# Mutating an antibody Fv against the antiterminator Rof

The target is the transcriptional antiterminator Rof from Cyclonatronum: MSESEAPYTPIACALYDELERLAIRREEVRIVFRDLGQEHSRTDVIADVFSRDKQEFIKLKSGMEIRLDRLVSAGGIRFAGDHC

The starting Fv is: VH: QVQLQQSDAELVKPGASVKISCKASGYNISEHIMHWAKQKPEQGLEWIGYIRPNNGNTKYNEKFKGKATLTADKSSSTAYMQLNSLTSEDSAVYFCKRTGDEHWGQGTTLTVSS VL: DIQMTQSPASLSVSVGETVTITCRASENINNDLAWYQQKQGKSPQLLVYAASKLADGVPSRFSGSGSGTQYSLKINSLQSEDFGSYYCQHLDRYPWTFGGGTRLEIK

Predicted complex (target, then binder):
Amino acid sequence: MSESEAPYTPIACALYDELERLAIRREEVRIVFRDLGQEHSRTDVIADVFSRDKQEFIKLKSGMEIRLDRLVSAGGIRFAGDHC
Amino acid sequence: QVQLQQSDAELVKPGASVKISCKASGYNISEHIMHWAKQKPEQGLEWIGYIRPNNGNTKYNEKFKGKATLTADKSSSTAYMQLNSLTSEDSAVYFCKRTGDEHWGQGTTLTVSS
Amino acid sequence: DIQMTQSPASLSVSVGETVTITCRASENINNDLAWYQQKQGKSPQLLVYAASKLADGVPSRFSGSGSGTQYSLKINSLQSEDFGSYYCQHLDRYPWTFGGGTRLEIK
């Protein structure tokens, strides 16, 4: 079963607040996320934090969307192991 | 284009409650957090709290716990703030605001007078 | 809660002058500071975010600066449309708090 097909697991509410703060700052931050069992790293701007179909995402300035339960870290804030 | 249309000005008596609405258009309200702020003349702005309409979760400034109750109705694309046990200190202009910066409602003036 | 102390409370100046408005935070806010302009009867409009970045469409005569606990908004060559109220806001953590505001009058 690939990770892209896994059901969405919401992140901790306090971490959502931190992502909103990063989106407000609009600065380039290091974003680490998992996809298909691999860890990826990008330096980009979080342009938006949004919800669609009971899933939550960040949208990067580059246009990439990352589902929040795939995040490992953003701007030095770690996301692994925390659930809401 | 994103627009937030707030309900009309209210004149109410002390002790009453009021419910201020903020109707979102140009996006699905469940997509973003909605913040609320209070502005009194000469005293500036105060952050009241937010609601996440997709799941109903809220966060409040401690100063407004028990005074304000934030709700949202996804089907009508409308966020609400109820203010309870009104006093003259609650007389202010109230704003809704999406996600931190550019999308403010036009404000709703509340006057609490006996 | 972080206290935001904004000064001056009011200022009367002529078109063409340069003004500086300051905000001091009671704790380090890590450049998580916004400046807003508010015209009478209108909602606030974002001028500056992240202490020094201009919002889209804001004239270059506006600039923000500062770090740590001390921040400033500078308006060069003041125009008649710049009168109104100005507020700083920190967004470092909840609760978000605002400065007390500065009323800028054109004289």
């Amino acid at each position: 079963m690939s990770e892209s097909e896994a059901p969405y697991t919401p992140i901790a509410c306090a971490l959502y607040d931190e992502l909103e703060r990063l989106a407000i700052r609009r600065e380039e931050v290091r974003i680490v996320f998992r996809d298909l069992g691999q860890e990826h790293s990008r330096t980009d701007v979080i342009a938006d934090v949004f919800s669609r179909d009971k899933q939550e995402f960040i949208k990067l300035k580059s246009g990439m969307e990352i589902r929040l339960d795939r995040l490992v870290s953003a701007g030095g804030i770690r996301f692994a192991g925390d659930h809401c | 284009q994103v627009q937030l249309q707030q309900s009309d000005a209210e004149l109410v008596k002390p002790g009453a409650s009021v419910k201020i609405s903020c109707k979102a258009s140009g996006y699905n309200i469940s997509e973003h957090i909605m913040h609320w702020a209070k502005q009194k003349p000469e005293q500036g702005l105060e952050w009241i709290g937010y609601i996440r309409p997709n799941n109903g979760n809220t966060k409040y400034n401690e100063k407004f716990k028990g005074k304000a109750t934030l709700t949202a109705d996804k089907s009508s694309s409308t966020a609400y703030m109820q203010l309870n046990s009104l006093t003259s200190e609650d007389s202010a202009v109230y704003f809704c605001k999406r996600t931190g910066d550019e999308h403010w409602g036009q404000g709703t003036t509340l006057t609490v007078s006996s | 809660d972080i206290q935001m102390t904004q000064s001056p409370a009011s200022l009367s100046v002529s078109v063409g002058e340069t003004v500086t408005i300051t905000c001091r935070a009671s704790e380090n806010i890590n450049n998580d500071l916004a400046w807003y302009q508010q015209k009478q009867g209108k909602s606030p409009q974002l001028l500056v975010y992240a202490a020094s970045k201009l919002a889209d469409g804001v004239p270059s005569r506006f600039s923000g600066s500062g770090s740590g606990t001390q921040y400033s908004l500078k308006i060069n060559s003041l125009q008649s449309e710049d009168f109104g109220s100005y507020y700083c806001q920190h967004l470092d953590r909840y609760p978000w708090t605002f400065g007390g505001g500065t009323r800028l009058e054109i004289k």

The site combines a helical face (target Tyr16, Asp17, Glu20, Arg21, Ile24, Arg25), strands (Ala47 to Ser51, Gln55, Glu56) and loops carrying Tyr8, Pro10, Ile11, Arg26 and Lys54. Numbering runs sequentially along each chain, and antibody residues are marked VH or VL. All structures and binding changes here are computed, not measured.

## 1. VH N54L

With N54L, the predicted complex is tighter. In CDR-H2, VH Asn54 hydrogen-bonds to target Ser51 and Glu56, whereas leucine packs against target Tyr8, Pro10, Lys54 and Glu56. Hydrogen bonds also appear elsewhere, including one from VH Arg52 to the target Ile11 backbone. Covering these rings and side-chain carbons is probably worth more than the lost polar contacts. N54L joins the running best.

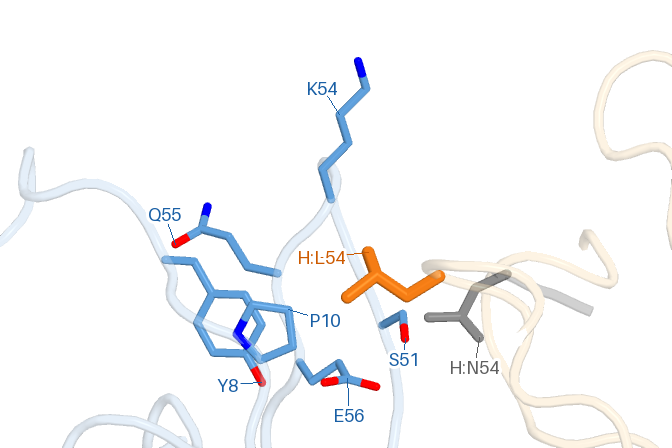
VH N54L beside target Tyr8, Pro10, Ser51 and Lys54 to Glu56, with the old side chain gray, the new one orange and target residues blue. Each close-up shows one of several predicted models, with close polar atoms joined by dashes; the text follows the consensus of the predictions, so the two can differ.

## 2. VH E31A

For E31A, predicted affinity stays about level with the running best. This CDR-H1 position bonds to target Ser51 backbone to backbone, which alanine does equally well. Some neighboring contacts shift, but the glutamate side chain looks dispensable. The mutation is not kept.

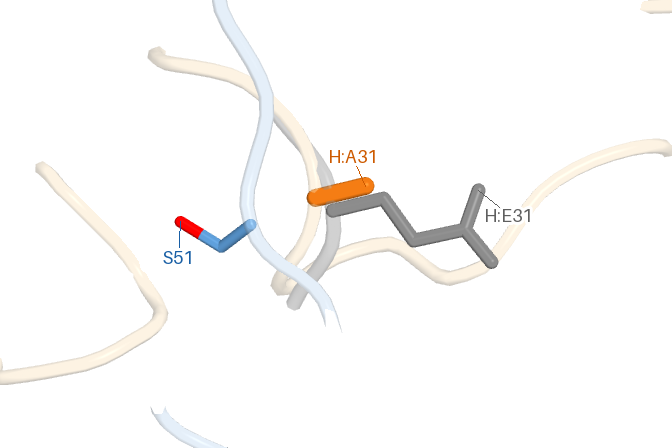
VH E31A next to target Ser51.

## 3. VH T99R

Changing to T99R gives a much tighter modelled hold. The threonine in CDR-H3 hydrogen-bonds to target Glu20, while the longer, positive arginine forms a salt bridge with target Asp48. That charge pair apparently outweighs the loss of the Glu20 bonds from this position, VH His35 and VL Tyr94. The running best is now VH N54L+T99R.

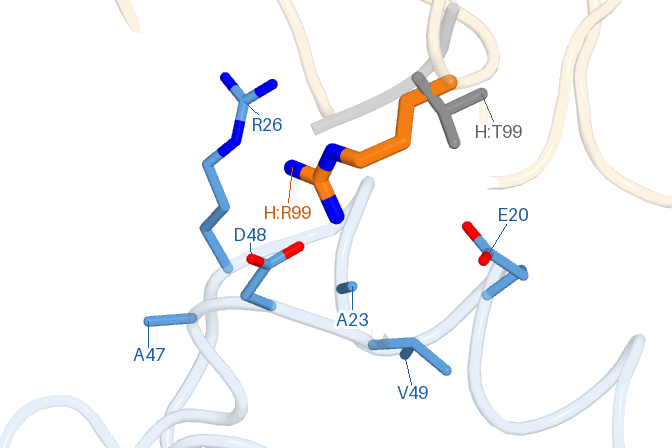
VH T99R among target Glu20, Arg26 and Ala47 to Val49.

## 4. VH Y50W

The Y50W variant falls far below the running best in predicted affinity. VH Tyr50 in CDR-H2 both packs against and hydrogen-bonds to target Asp17. Tryptophan yields no reliable docking, so I can only infer that its bulk or the missing hydroxyl is the problem. Tyrosine stays.

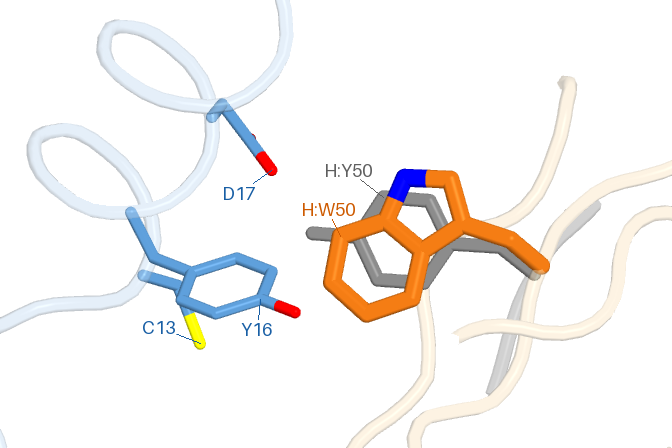
VH Y50W overlaid on the earlier pose, near target Cys13, Tyr16 and Asp17.

## 5. VH R52D + VL D32N

Together, R52D+D32N appear to hurt predicted binding badly. In the running best, VH Arg52 (CDR-H2) bonds to the target Ile11 backbone, lies against Tyr16 and pairs with Glu56. VL Asp32 (CDR-L1) forms salt bridges with target Arg21 and Arg25. The variant has no dependable pose and is dropped. Both mutations remove a complementary charge, but their effects cannot be separated.

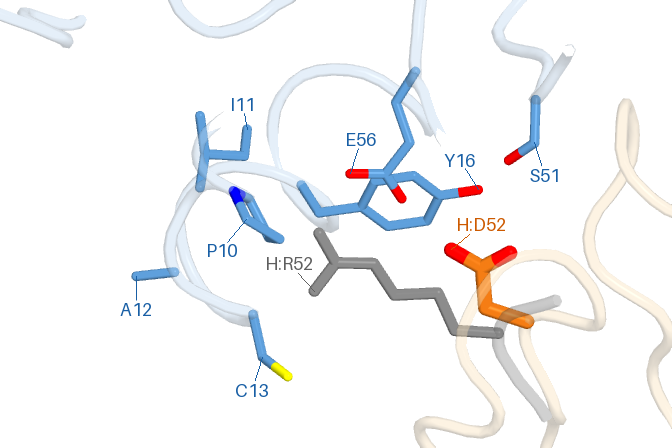
VH R52D overlaid on the earlier pose, near target Ile11, Tyr16 and Glu56.

## 6. VH R52Y

Introducing R52Y makes the predicted complex far weaker, and its geometry is uncertain. A tyrosine could in principle pack against target Tyr16, but it has no positive charge for Glu56, which may explain the decline. Arginine stays.

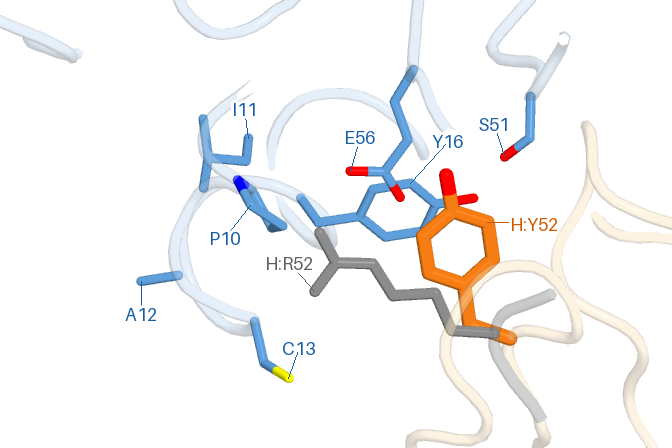
VH R52Y overlaid on the earlier pose, near target Ile11, Tyr16 and Glu56.

## 7. VH E31D

With E31D, predicted affinity declines from the running best. The backbone bond to target Ser51 survives and nothing else changes, so the contacts do not explain this one. It is not carried forward.

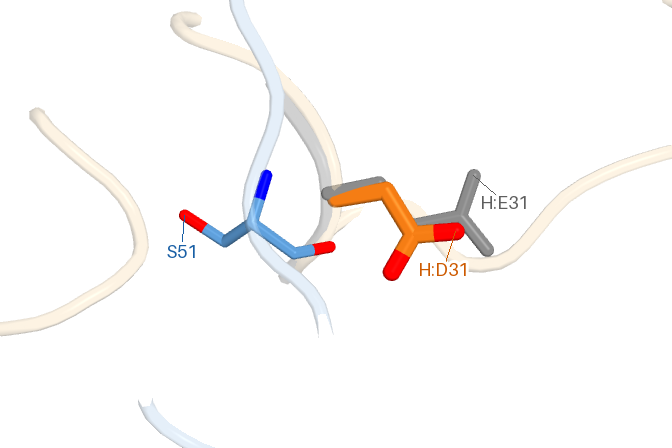
VH E31D next to target Ser51.

## 8. VH H32N+R52N

The change H32N+R52N loosens the modelled hold greatly. In CDR-H1, VH Asn32 keeps the histidine's hydrogen bond to target Asp48 and adds one to the Val49 backbone, but gives up packing on Phe50. VH Asn52 retains just a hydrogen bond to target Glu56, and VH Leu54 slips off target Pro10 and Gln55. Lost packing and charge could both contribute, and neither mutation is kept.

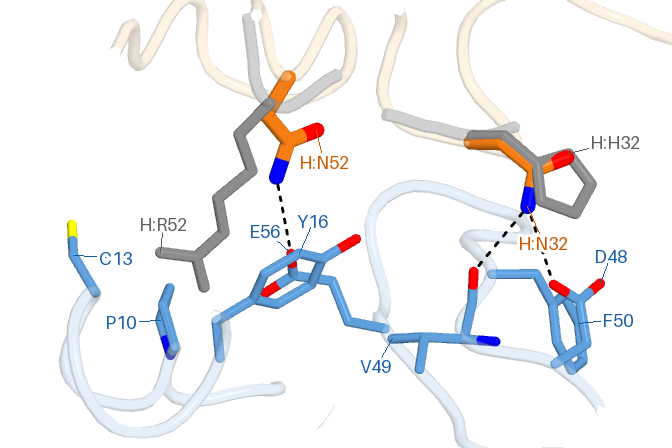
VH H32N+R52N with target Tyr16, Asp48 to Phe50 and Glu56.

## 9. VH R99H + VL Y94A

The R99H+Y94A variant has far lower predicted affinity than the running best, with no trustworthy pose. Histidine is shorter than arginine and mostly neutral, so it is unlikely to sustain the salt bridge to target Asp48. Alanine in CDR-L3 removes the ring that rests on target Asp17. Either could be responsible, and both are discarded.

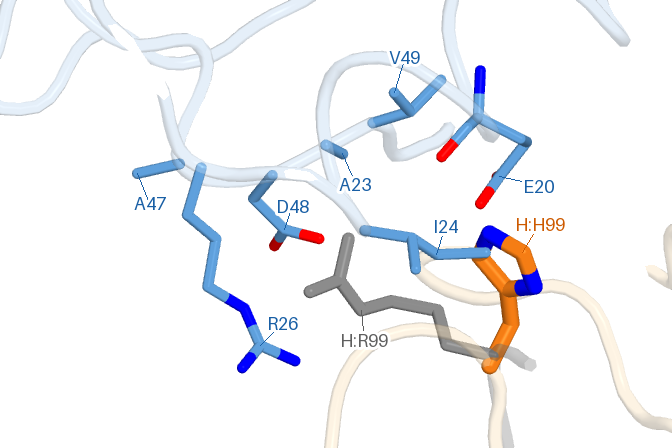
VH R99H overlaid on the earlier pose, near target Glu20, Arg26 and Asp48.

## 10. VH I33F

I33F looks very damaging to predicted binding. VH Ile33 in CDR-H1 sits against target Glu20, and with phenylalanine the complex has no convincing arrangement. The ring may simply be too large for the space beside the helix. Isoleucine stays.

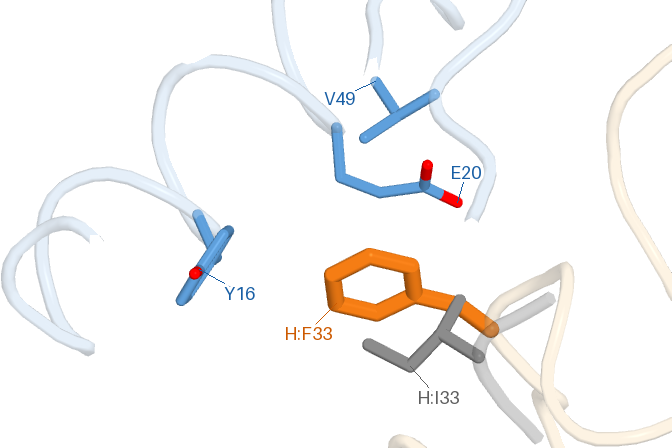
VH I33F near target Tyr16, Glu20 and Val49.

## 11. VH L54E

When L54E goes in, the predicted complex is weaker. Glutamate touches target Ser51 and Lys54 and bonds to the Lys54 backbone, but loses leucine's packing on Pro10, Gln55 and Glu56. The bond from VH Arg52 to target Ile11 also goes. As with asparagine, a polar side chain seems to suit this patch less well, so leucine stays.

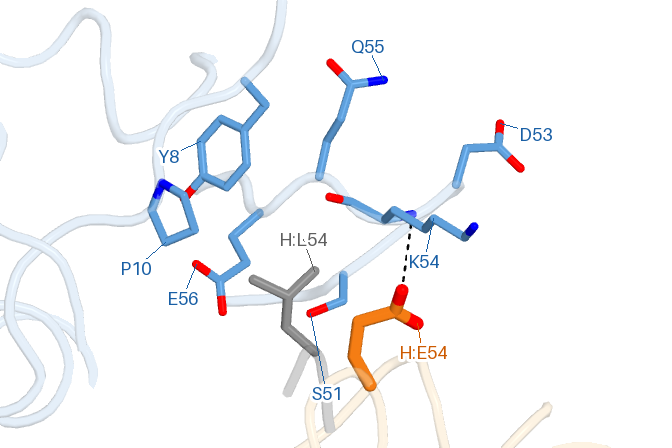
VH L54E among target Tyr8, Pro10, Ser51 and Lys54 to Glu56.

## 12. VH R52N

For R52N alone, predicted affinity drops far below the running best. Asparagine only grazes target Glu56 and loses arginine's contacts with Ile11 and Tyr16, while VH Leu54 again leaves target Pro10 and Gln55. This mutation is therefore enough to produce a large decline like that of variant 8, leaving the effect of H32N unresolved. It is dropped.

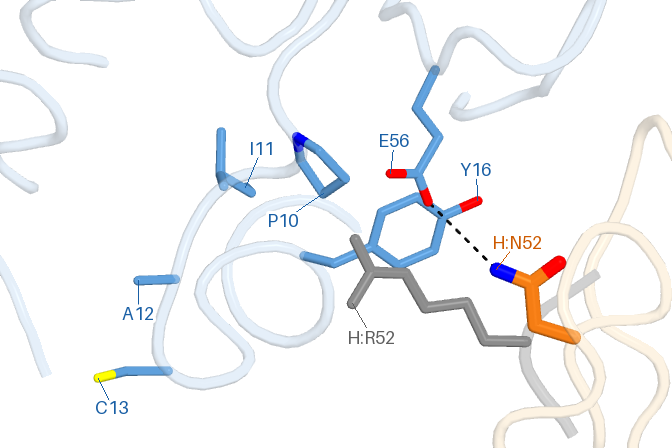
VH R52N near target Pro10 to Cys13, Tyr16 and Glu56.

## 13. VL W96Y

Changing to W96Y gives a much looser modelled hold. The CDR-L3 tryptophan packs against target Ile24, while tyrosine makes no consistent contact with the target. The larger ring system is probably needed to reach this hydrophobic spot, so tryptophan stays.

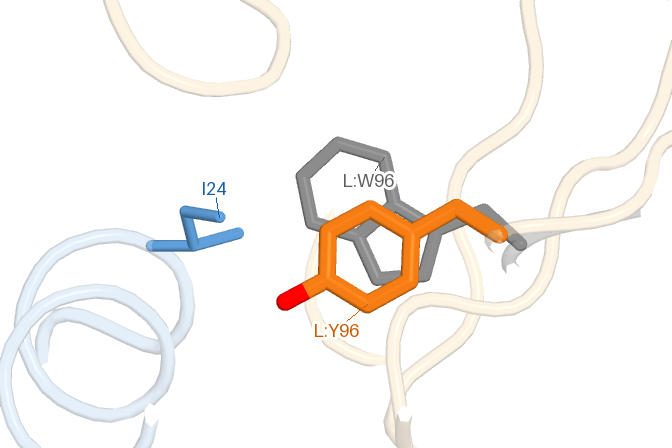
VL W96Y beside target Ile24.

## 14. VH R52W

The R52W variant ranks far below the running best in predicted affinity and does not dock reliably. Tryptophan offers ample packing surface but no charge for target Glu56. Every replacement tried here fits the idea that arginine's reach and charge are needed together, and it stays.

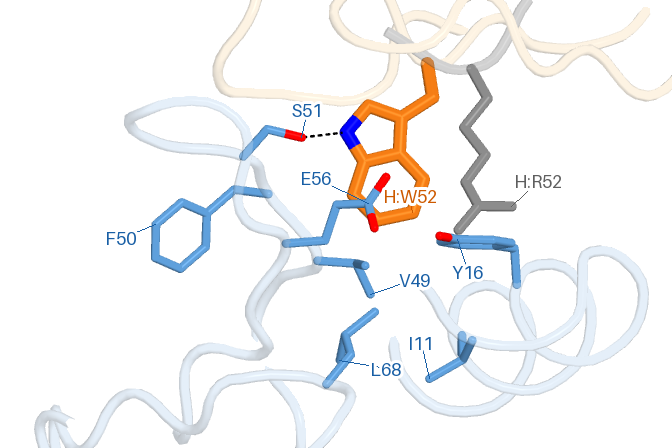
VH R52W overlaid on the earlier pose, near target Ile11, Tyr16, Phe50 and Glu56.

## 15. VH E31K+D101L

E31K+D101L appears to help predicted binding. VH Lys31 keeps the backbone bond to target Ser51 and adds packing on Phe50. In CDR-H3, VH Leu101 trades aspartate's salt bridge with target Arg26 for contact with Ile24. VH Arg99 also gains a bond to the target Ala47 backbone, while VL Tyr49 loses touch with target Arg25. Extra nonpolar contact is a plausible reason for the gain, though neither mutation can be credited alone. Both are kept.

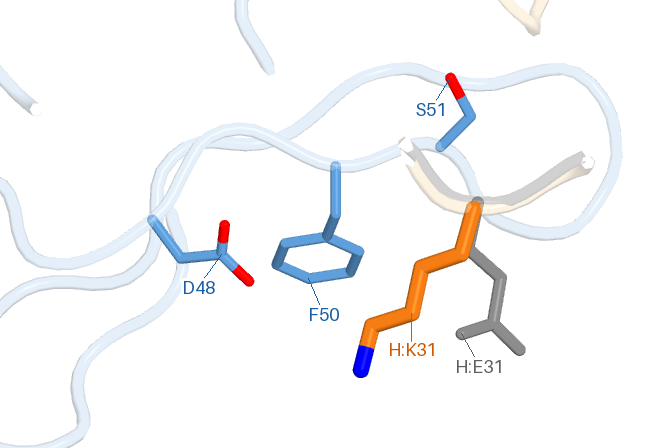
VH E31K with target Asp48, Phe50 and Ser51.

## The resulting design

The overall best carries VH E31K+N54L+T99R+D101L: VH: QVQLQQSDAELVKPGASVKISCKASGYNISKHIMHWAKQKPEQGLEWIGYIRPLNGNTKYNEKFKGKATLTADKSSSTAYMQLNSLTSEDSAVYFCKRRGLEHWGQGTTLTVSS VL: DIQMTQSPASLSVSVGETVTITCRASENINNDLAWYQQKQGKSPQLLVYAASKLADGVPSRFSGSGSGTQYSLKINSLQSEDFGSYYCQHLDRYPWTFGGGTRLEIK

It is predicted to bind far better than the starting Fv, and its interface is modelled with confidence.

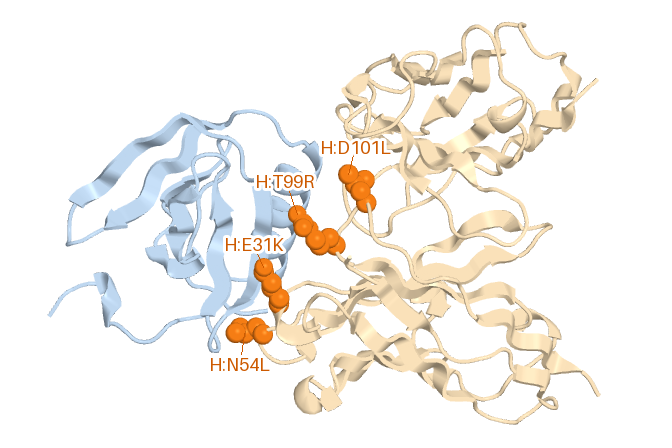
The whole final complex, with the target pale blue, the binder pale orange and side chains that differ from the start as orange spheres.

## What this target wants

The predictions favor long, positive side chains facing the acidic strand residues: VH Arg52 for target Glu56 and VH Arg99 for target Asp48, even though the latter ends up near the like charge of target Arg26.

They also favor hydrophobic cover, with VH Leu54 over target Tyr8 and Pro10, and VL Trp96 on target Ile24 alongside VL Leu91 and VH Leu101. VH Lys31 and Leu101 are supported only as a pair. Along the helix, the favored design keeps VH Tyr50 on target Asp17, compact VH Ile33 on Glu20, and acidic VL Asp32 against Arg21 and Arg25, although that aspartate is never tested alone.

The predictions argue against replacing VH Arg52, putting larger aromatics at VH 33 or 50, shrinking VL Trp96, or placing asparagine or glutamate at VH 54 or aspartate at VH 31.